Designing an antibody Fv against a helix end on an ASCH domain

The end of a helix poses a mixed chemical problem: a binder has to deal with exposed backbone groups, hydrophobic side chains and nearby charges within a small area. Here the site belongs to an ASCH domain-containing protein from the Parcubacteria group. All the structures and binding effects below are computed predictions that would need testing at the bench.

Target sequence: MKTLKFAHQFVPLIVSGEKTSTWRLFDDKNLKEGDELLLVDKETDENFAKAEIVSMKEKKLAEIEGADYEGHEMYKNKEKMYEALRGYYGKEAGPDTTVKIIKFRLFSK

Starting Fv: VH: EVQLVESGGGLIQPGGSLRLSCAASGLTVDEKGMSWVRQAPGKGLEWVSVILIGDIIYYADSVKGRFTISRDNSKNTLYLQMNSLRAEDTAVYYCARFAPGASSWGQGTLVTVSS VL: DIQMTQSPSSLSASVGDRVTITCQASQDIKNSLNWYQQKPGKAPKLLIYDASKLQTGVPSRFSGSGSGTDFTFTISSLQPEDIATYYCQQFYSLTVTFGQGTRLEIK

Backbone model:
């Protein structure tokens, strides 16, 4: 079972079904469709849910389009998206960087 | 379009019980966190309860042990069972789904608890 | 629980005025804050989400700013239809809380 960490502010959105997608740059876990996930609050280190990856696709950040935002937080434009992702991943994040767009579903029962 | 319609409000004596319903369309109640929020006459909004994915439930301290949130997925309906009602439970009760850029509220149903 | 302190509790202004309402959280909530408008006899309506993002269909005279603990809601030019009570709401916690409300009246 692979572990994904989320900033605390996303935990309520995930457990309420409002955030169903996460974008990952520089994936060191080889995330794939069908993987089972243990979701962890980054600030408390507590497990808050289990999930399954239901789809995964890779795009360059420059190729992100409206449909890729389904279940994911919005950015005003591409420049704001790059700015935000550089905050998480560093200066190397840019238009040619590959992102894994991961959709997941919580285990409900 | 999401629609939430509350029903089941009315006049009840202290110590009585009442069940509120919230019929949903445009969303599936077991796939979203669903909340009850109340508003006493002339007062502000007070969160009451939430039911989350996996039936994880939280209550406001003022209603713990007296109120039970639930849902019936076959009817796409959220419920609030209210027991041991008190005068301070008098309010309009809303069901709500809180979402960034997409929050939805019902029209509310009035519960009056009075001798 | 995260307490939300809203100020002022009521205010009266003229059409065309700039109106500012503040909300203070008892702890850092990042940008996990919404602003709602409620007209008498109606359910609350979402205006601003994530502290500063304008909900679709909401007039551009409404705006929000801030992060952490201090948040501001602004109406740049007050209109007659803006008579309402305004609420901030945090969603940083699983147990949502609201500010006490600000009742806005037109002179």
């Amino acid at each position: 079972m692979k572990t994904l960490k989320f900033a605390h502010q996303f935990v309520p959105l995930i457990v309420s079904g409002e955030k169903t997608s996460t974008w990952r740059l520089f994936d060191d876990k080889n995330l794939k469709e069908g993987d089972e996930l243990l979701l962890v609050d980054k600030e408390t280190d507590e497990n808050f849910a289990k999930a399954e990856i239901v789809s995964m696709k890779e795009k360059k950040l420059a190729e992100i389009e409206g449909a890729d935002y389904e279940g994911h937080e919005m950015y005003k434009n591409k420049e704001k998206m790059y700015e935000a992702l550089r905050g998480y991943y560093g200066k190397e994040a840019g238009p040619d960087t590959t992102v894994k767009i991961i959709k997941f579903r919580l285990f409900s029962k | 379009e999401v629609q939430l319609v509350e029903s089941g409000g009315g006049l009840i004596q202290p110590g009585g019980s009442l069940r509120l319903s919230c019929a949903a369309s445009g969303l599936t109640v077991d796939e979203k966190g669903m909340s009850w929020v109340r508003q006493a006459p002339g007062k502000g909004l007070e969160w009451v309860s939430v039911i989350l994915i996996g039936d994880i439930i939280y209550y406001a301290d003022s209603v713990k042990g007296r109120f039970t949130i639930s849902r019936d997925n076959s009817k796409n309906t959220l419920y609030l069972q209210m027991n041991s009602l008190r005068a301070e439970d008098t309010a309009v009760y809303y069901c709500a789904r809180f979402a960034p850029g997409a929050s939805s509220w019902g029209q509310g149903t009035l519960v009056t608890v009075s001798s | 629980d995260i307490q939300m302190t809203q100020s002022p509790s009521s205010l009266s202004a003229s059409v065309g005025d700039r109106v500012t309402i503040t909300c203070q959280a008892s702890q850092d909530i990042k940008n996990s804050l919404n602003w709602y408008q409620q007209k008498p006899g109606k359910a609350p309506k979402l205006l601003i989400y994530d502290a500063s993002k304008l909900q679709t269909g909401v007039p551009s005279r409404f705006s929000g700013s801030g992060s952490g603990t201090d948040f501001t809601f602004t109406i740049s030019s007050l209109q007659p239809e803006d008579i309402a009570t305004y609420y901030c709401q945090q969603f940083y916690s699983l147990t949502v809380t609201f500010g006490q409300g600000t009742r806005l009246e037109i002179k």

Binder residues carry H: for the heavy chain or L: for the light chain, and target residues have no prefix. Numbering runs sequentially along each chain and follows no antibody scheme.

In the starting model, CDR-H1 and CDR-H2 hydrogen-bond to the backbone of Val15, Ser16 and Gly17. CDR-H3 meets Leu13 and Glu18, while the light chain covers His8, Gln9, Pro12 and Leu13. This Fv is the first working design, meaning the best so far, on which each new design is built and against which it is judged.

The first design is H:G33F, in CDR-H1, where the glycine shares a backbone hydrogen bond with Ser16. It ranks lower. The phenylalanine touches Val15, but the Fv sits differently and the hydrogen bond is gone. Such a close backbone approach probably leaves no room for a ring.

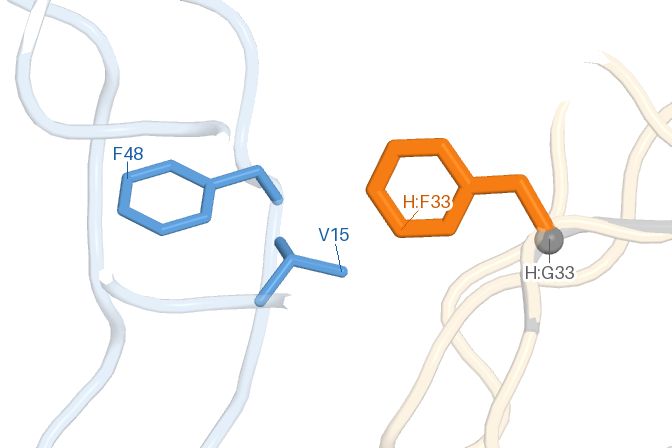
Overlay of H:G33F near Val15 and Phe48, with the old side chain gray, the new one orange and target residues blue. Here and below, any dashes link polar atoms that lie close in one sampled model; the description keeps to bonds found in a majority of the models.

Next comes H:E31K/H:I53L/H:G54L. H:Glu31 in CDR-H1 grazes Ser16 and Gly17. In CDR-H2, H:Ile53 bonds backbone to backbone with Val15 and rests against Val15, Ser16, Gly17 and Leu106, while H:Gly54 just reaches Ser108. Predicted binding is far weaker. No reliable complex emerges, so the loss cannot be assigned to the charge reversal or to either leucine.

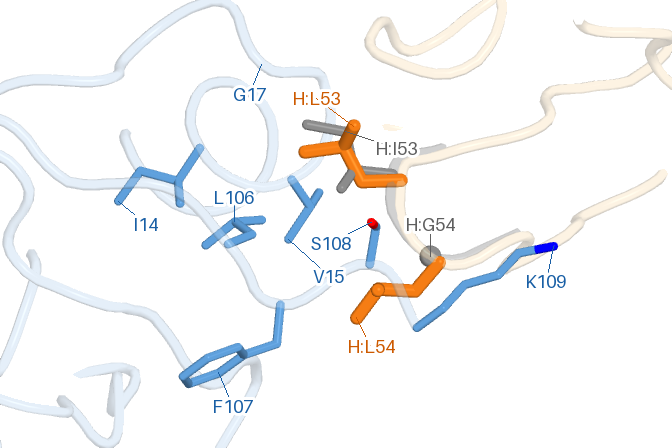
Overlay of H:I53L/H:G54L near Val15, Gly17 and Leu106 through Lys109.

H:L52I changes a CDR-H2 leucine that lies against Val15 and Ser16. This is predicted to weaken binding greatly. The isoleucine contacts Phe48 instead, H:Ile53 loses its backbone bond to Val15, and L:Lys30 leaves Gln9. Isoleucine branches closer to the backbone than leucine, which may push the loop out of register.

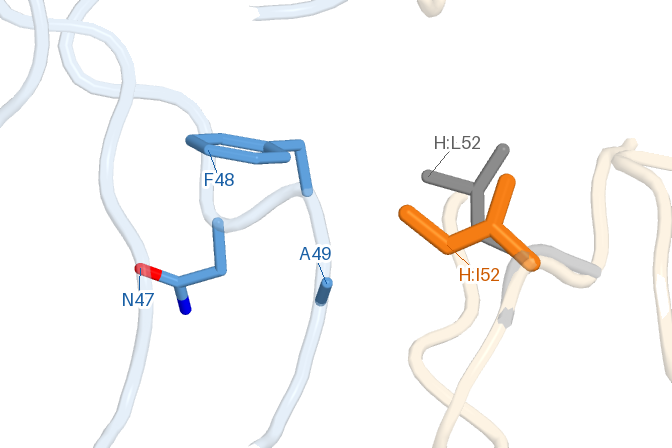
Overlay of H:L52I with Asn47, Phe48 and Ala49.

In CDR-L3, L:Y92I replaces a tyrosine that covers His8 and Gln9 and hydrogen-bonds to Glu43. The design ranks far lower, and its placement on the target is uncertain. Isoleucine has neither a flat ring nor a hydroxyl, and either loss could matter.

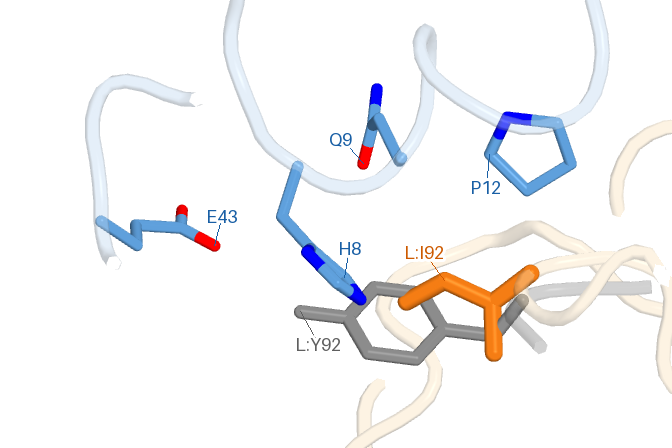
Overlay of L:Y92I with His8, Gln9, Pro12 and Glu43.

H:G54L now appears alone, at the glycine that only brushes Ser108. Predicted binding is stronger, and this becomes the working design. The leucine lies along Leu106, Phe107 and Ser108, although H:Ile53 gives up its packing against Ser16. The likely gain is burial of strand surface that glycine leaves uncovered. Evidently this mutation alone does not explain the earlier triple's result.

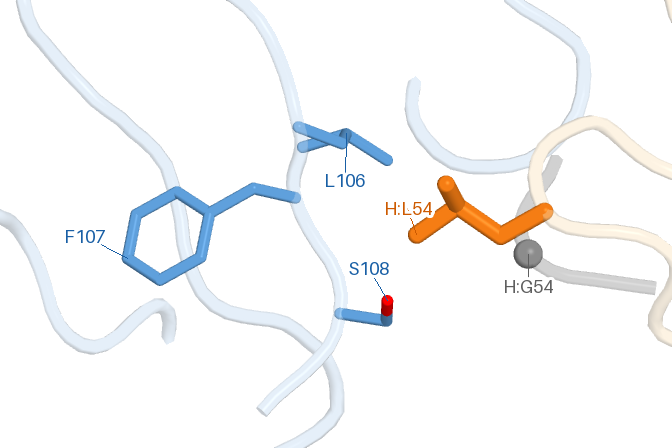
H:G54L beside Leu106, Phe107 and Ser108.

H:L52I/H:P100N/L:Y92F involves three loops. H:Leu52 contacts Val15 and Ser16, H:Pro100 in CDR-H3 sits on Leu13, and L:Tyr92 meets His8, Gln9 and Glu43. The combination is expected to reduce affinity sharply. H:Ile52 keeps only Val15, and L:Phe92 retains the ring contacts without the Glu43 bond. H:Asn100 stays on Leu13 and bonds through its backbone to Glu18, and H:Phe98 reaches Ser16, but these additions do not compensate. H:L52I is a suspect given its result alone, though the other mutations may contribute.

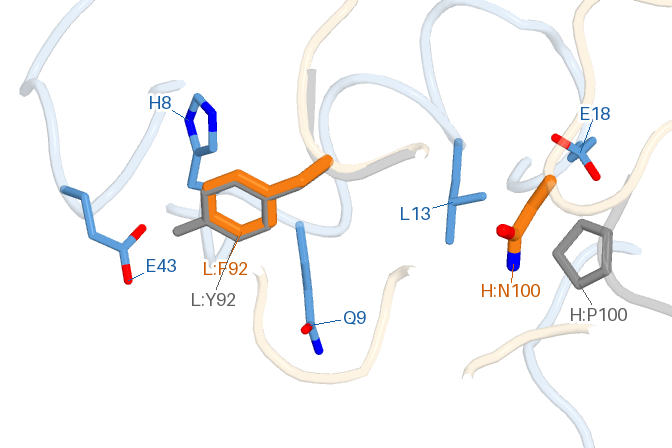
L:Y92F and H:P100N with His8, Gln9, Leu13, Glu18 and Glu43.

H:G33S/H:I53M/L:K30L alters the residues whose backbones pair with Ser16 and Val15, along with the CDR-L1 lysine that leans on Gln9. It ranks far below the working design. The model finds no dependable binding arrangement. Crowding at H:33 would fit the phenylalanine result, but the serine is not tested separately.

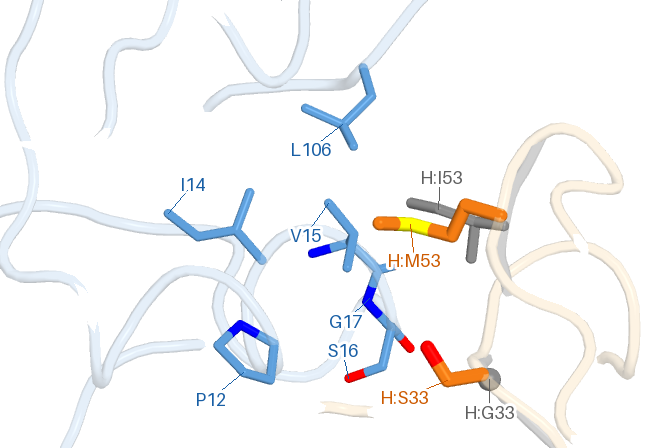
Overlay of H:G33S/H:I53M near Pro12, Val15, Ser16, Gly17 and Leu106.

L:L94I swaps the CDR-L3 leucine on Pro12 for its isomer. The mutation is predicted to strengthen binding and is carried forward. L:Ile94 touches both Pro12 and Val15, while L:Phe91 loses contact with Leu13. Pro12 and Val15 are about a helical turn apart, and the different branching may suit the surface between them. The same swap had the opposite effect at H:52, so local shape seems to count for more than hydrophobicity alone.

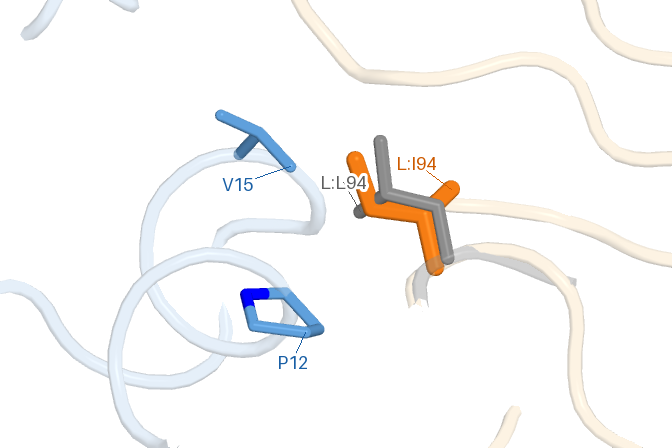
L:L94I beside Pro12 and Val15.

In H:G33W/H:I53L/L:S93W, the backbone partners of Ser16 and Val15 change together with a CDR-L3 serine that skims Pro12. Predicted binding is much weaker, with no well-defined complex to inspect. Tryptophan plausibly obstructs the approach of H:33 to Ser16, although the added bulk at L:93 could also interfere.

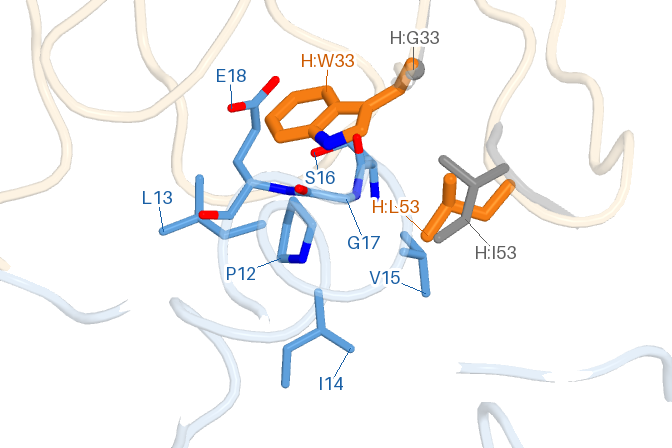
Overlay of H:G33W/H:I53L with Pro12 through Glu18.

H:P100L replaces the CDR-H3 proline resting on Leu13. It ranks about the same, so the working design keeps proline. Leucine preserves the Leu13 contact, H:Arg97 adds packing against Glu18, and H:Phe98 meets Pro12 and Ser16. These extra contacts do not explain the flat result; perhaps losing proline's rigidity offsets them.

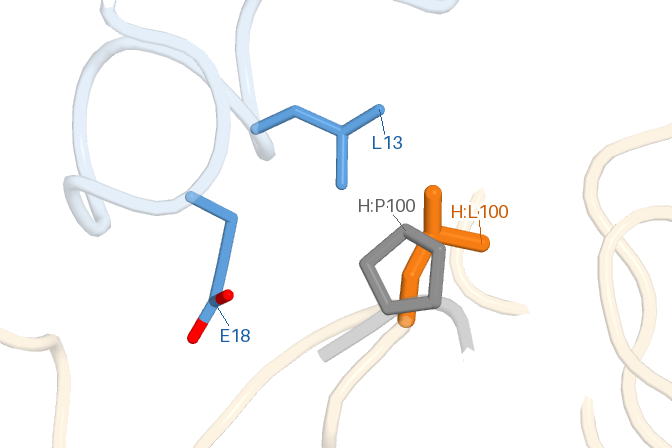
H:P100L beside Leu13 and Glu18.

H:R97E reverses the charge of the CDR-H3 arginine that forms a salt bridge with Glu18. This is expected to reduce affinity greatly. The Fv can no longer be placed with confidence, most likely because an attractive pair has become two carboxylates that repel each other.

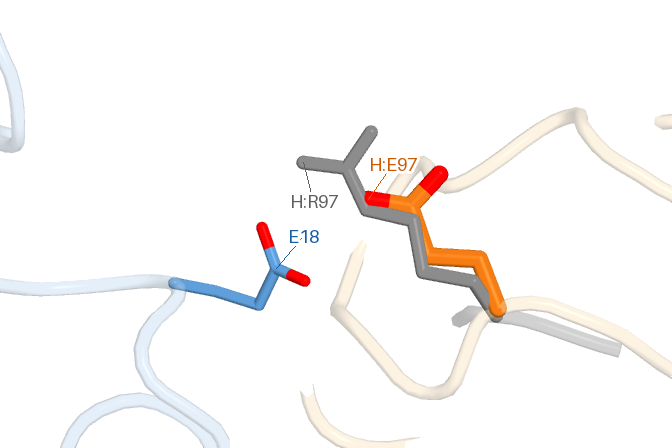
Overlay of H:R97E with Glu18.

The next design is H:I53H/H:P100N/L:K30L, at residues that respectively contact the Val15 region, Leu13 and Gln9. It ranks much lower. The Fv adopts another pose, in which H:His53 hydrogen-bonds to Thr20 and touches Glu70 and Lys103, H:Asn100 bonds to the Met56 backbone, and L:Leu30 meets Glu58 and Lys59. Making two hydrophobic contact residues polar may undermine the original fit, though the individual effects cannot be separated.

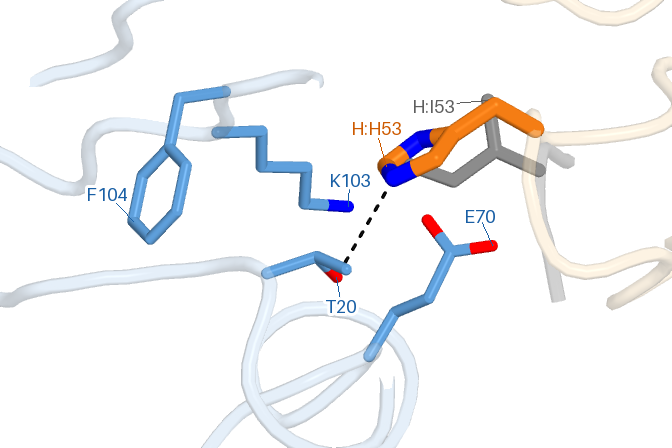
Overlay of H:I53H with Thr20, Glu70, Lys103 and Phe104.

H:P100K puts lysine in place of the proline on Leu13. Predicted binding is far weaker, and no trustworthy pose results. Since leucine is tolerated here, losing proline is unlikely to be the whole cause. A charged group may be costly to bury beside Leu13, even with Glu18 nearby.

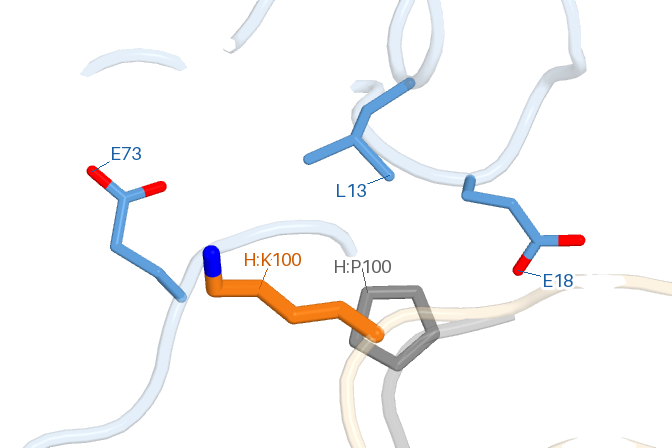
H:P100K with Leu13, Glu18 and Glu73.

H:L54F/L:S93N/L:I94L changes the leucine along Leu106 to Ser108, the serine at the edge of Pro12, and the isoleucine spanning Pro12 and Val15. Together these are predicted to weaken binding. H:Phe54 contacts the same strand residues, L:Asn93 gains a hydrogen bond to His8, and L:Leu94 loses Val15. Undoing the earlier gain at L:94 could account for the drop, which leaves the merits of the other two mutations open.

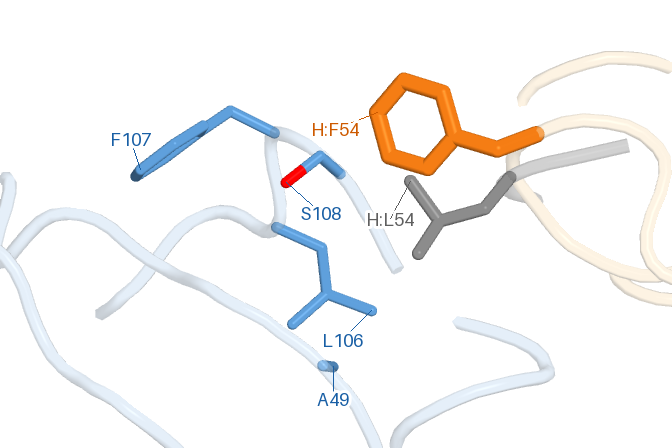
H:L54F with Ala49, Leu106, Phe107 and Ser108.

H:L52A/H:I53L/H:I56R falls entirely within CDR-H2. H:Leu52 lies against Val15 and Ser16, H:Ile53 holds the helix end and Leu106, and H:Ile56 has no consistent target contact. The design ranks higher and becomes the working design. H:Ala52 only grazes its neighbors, while H:Leu53 keeps the backbone bond and packing of the isoleucine. H:Arg56 lies against Val15 and Lys109 and hydrogen-bonds to the Phe48 backbone. Elsewhere, L:Phe91 regains Leu13 and L:Ile94 loses Val15. Arginine's long aliphatic stem and hydrogen-bonding tip offer a plausible explanation, perhaps with alanine making room, but no design isolates either effect.

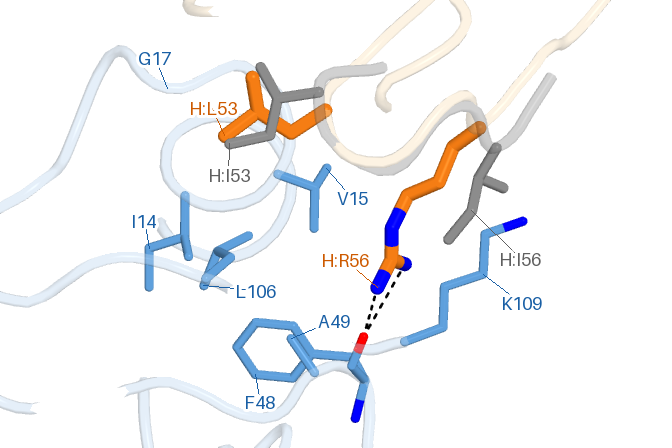
H:I53L/H:I56R near Val15, Gly17, Phe48, Leu106 and Lys109.

That design is the best overall. It carries H:L52A/H:I53L/H:G54L/H:I56R/L:L94I, ranks far higher than the starting Fv, and has a confidently predicted interface.

Final Fv: VH: EVQLVESGGGLIQPGGSLRLSCAASGLTVDEKGMSWVRQAPGKGLEWVSVIALLDRIYYADSVKGRFTISRDNSKNTLYLQMNSLRAEDTAVYYCARFAPGASSWGQGTLVTVSS VL: DIQMTQSPSSLSASVGDRVTITCQASQDIKNSLNWYQQKPGKAPKLLIYDASKLQTGVPSRFSGSGSGTDFTFTISSLQPEDIATYYCQQFYSITVTFGQGTRLEIK

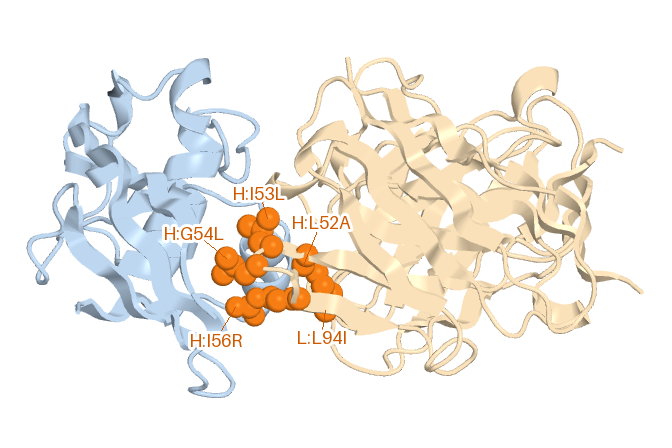
The whole final complex, with the target pale blue, the binder pale orange and side chains that differ from the start as orange spheres.

For this target, the predictions favor close pairing with the backbone at the helix end: H:Lys32 with Gly17, glycine at H:33 with Ser16, and an aliphatic leucine or isoleucine at H:53 with Val15. Around that core they favor leucine at H:54 on the Leu106 to Ser108 strand, isoleucine at L:94 on Pro12, and nonpolar cover for Leu13 from L:Phe91 and proline or leucine at H:100. The preferred polar partners are arginine at H:97 for Glu18 and tyrosine at L:92 for His8, Gln9 and Glu43. Arginine at H:56, reaching the Phe48 backbone, is favored as a package with H:Ala52 and H:Leu53. At the rim, the final model also places L:Lys30 and L:Asn31 on Gln9, and L:Lys53 on the Met74 backbone.

The predictions argue against a bulky ring at H:33, isoleucine at H:52 or L:92, a negative charge at H:97 and lysine at H:100. They favor extending the interface from positions that make little contact, provided the backbone hydrogen bonds and the salt bridge stay in place.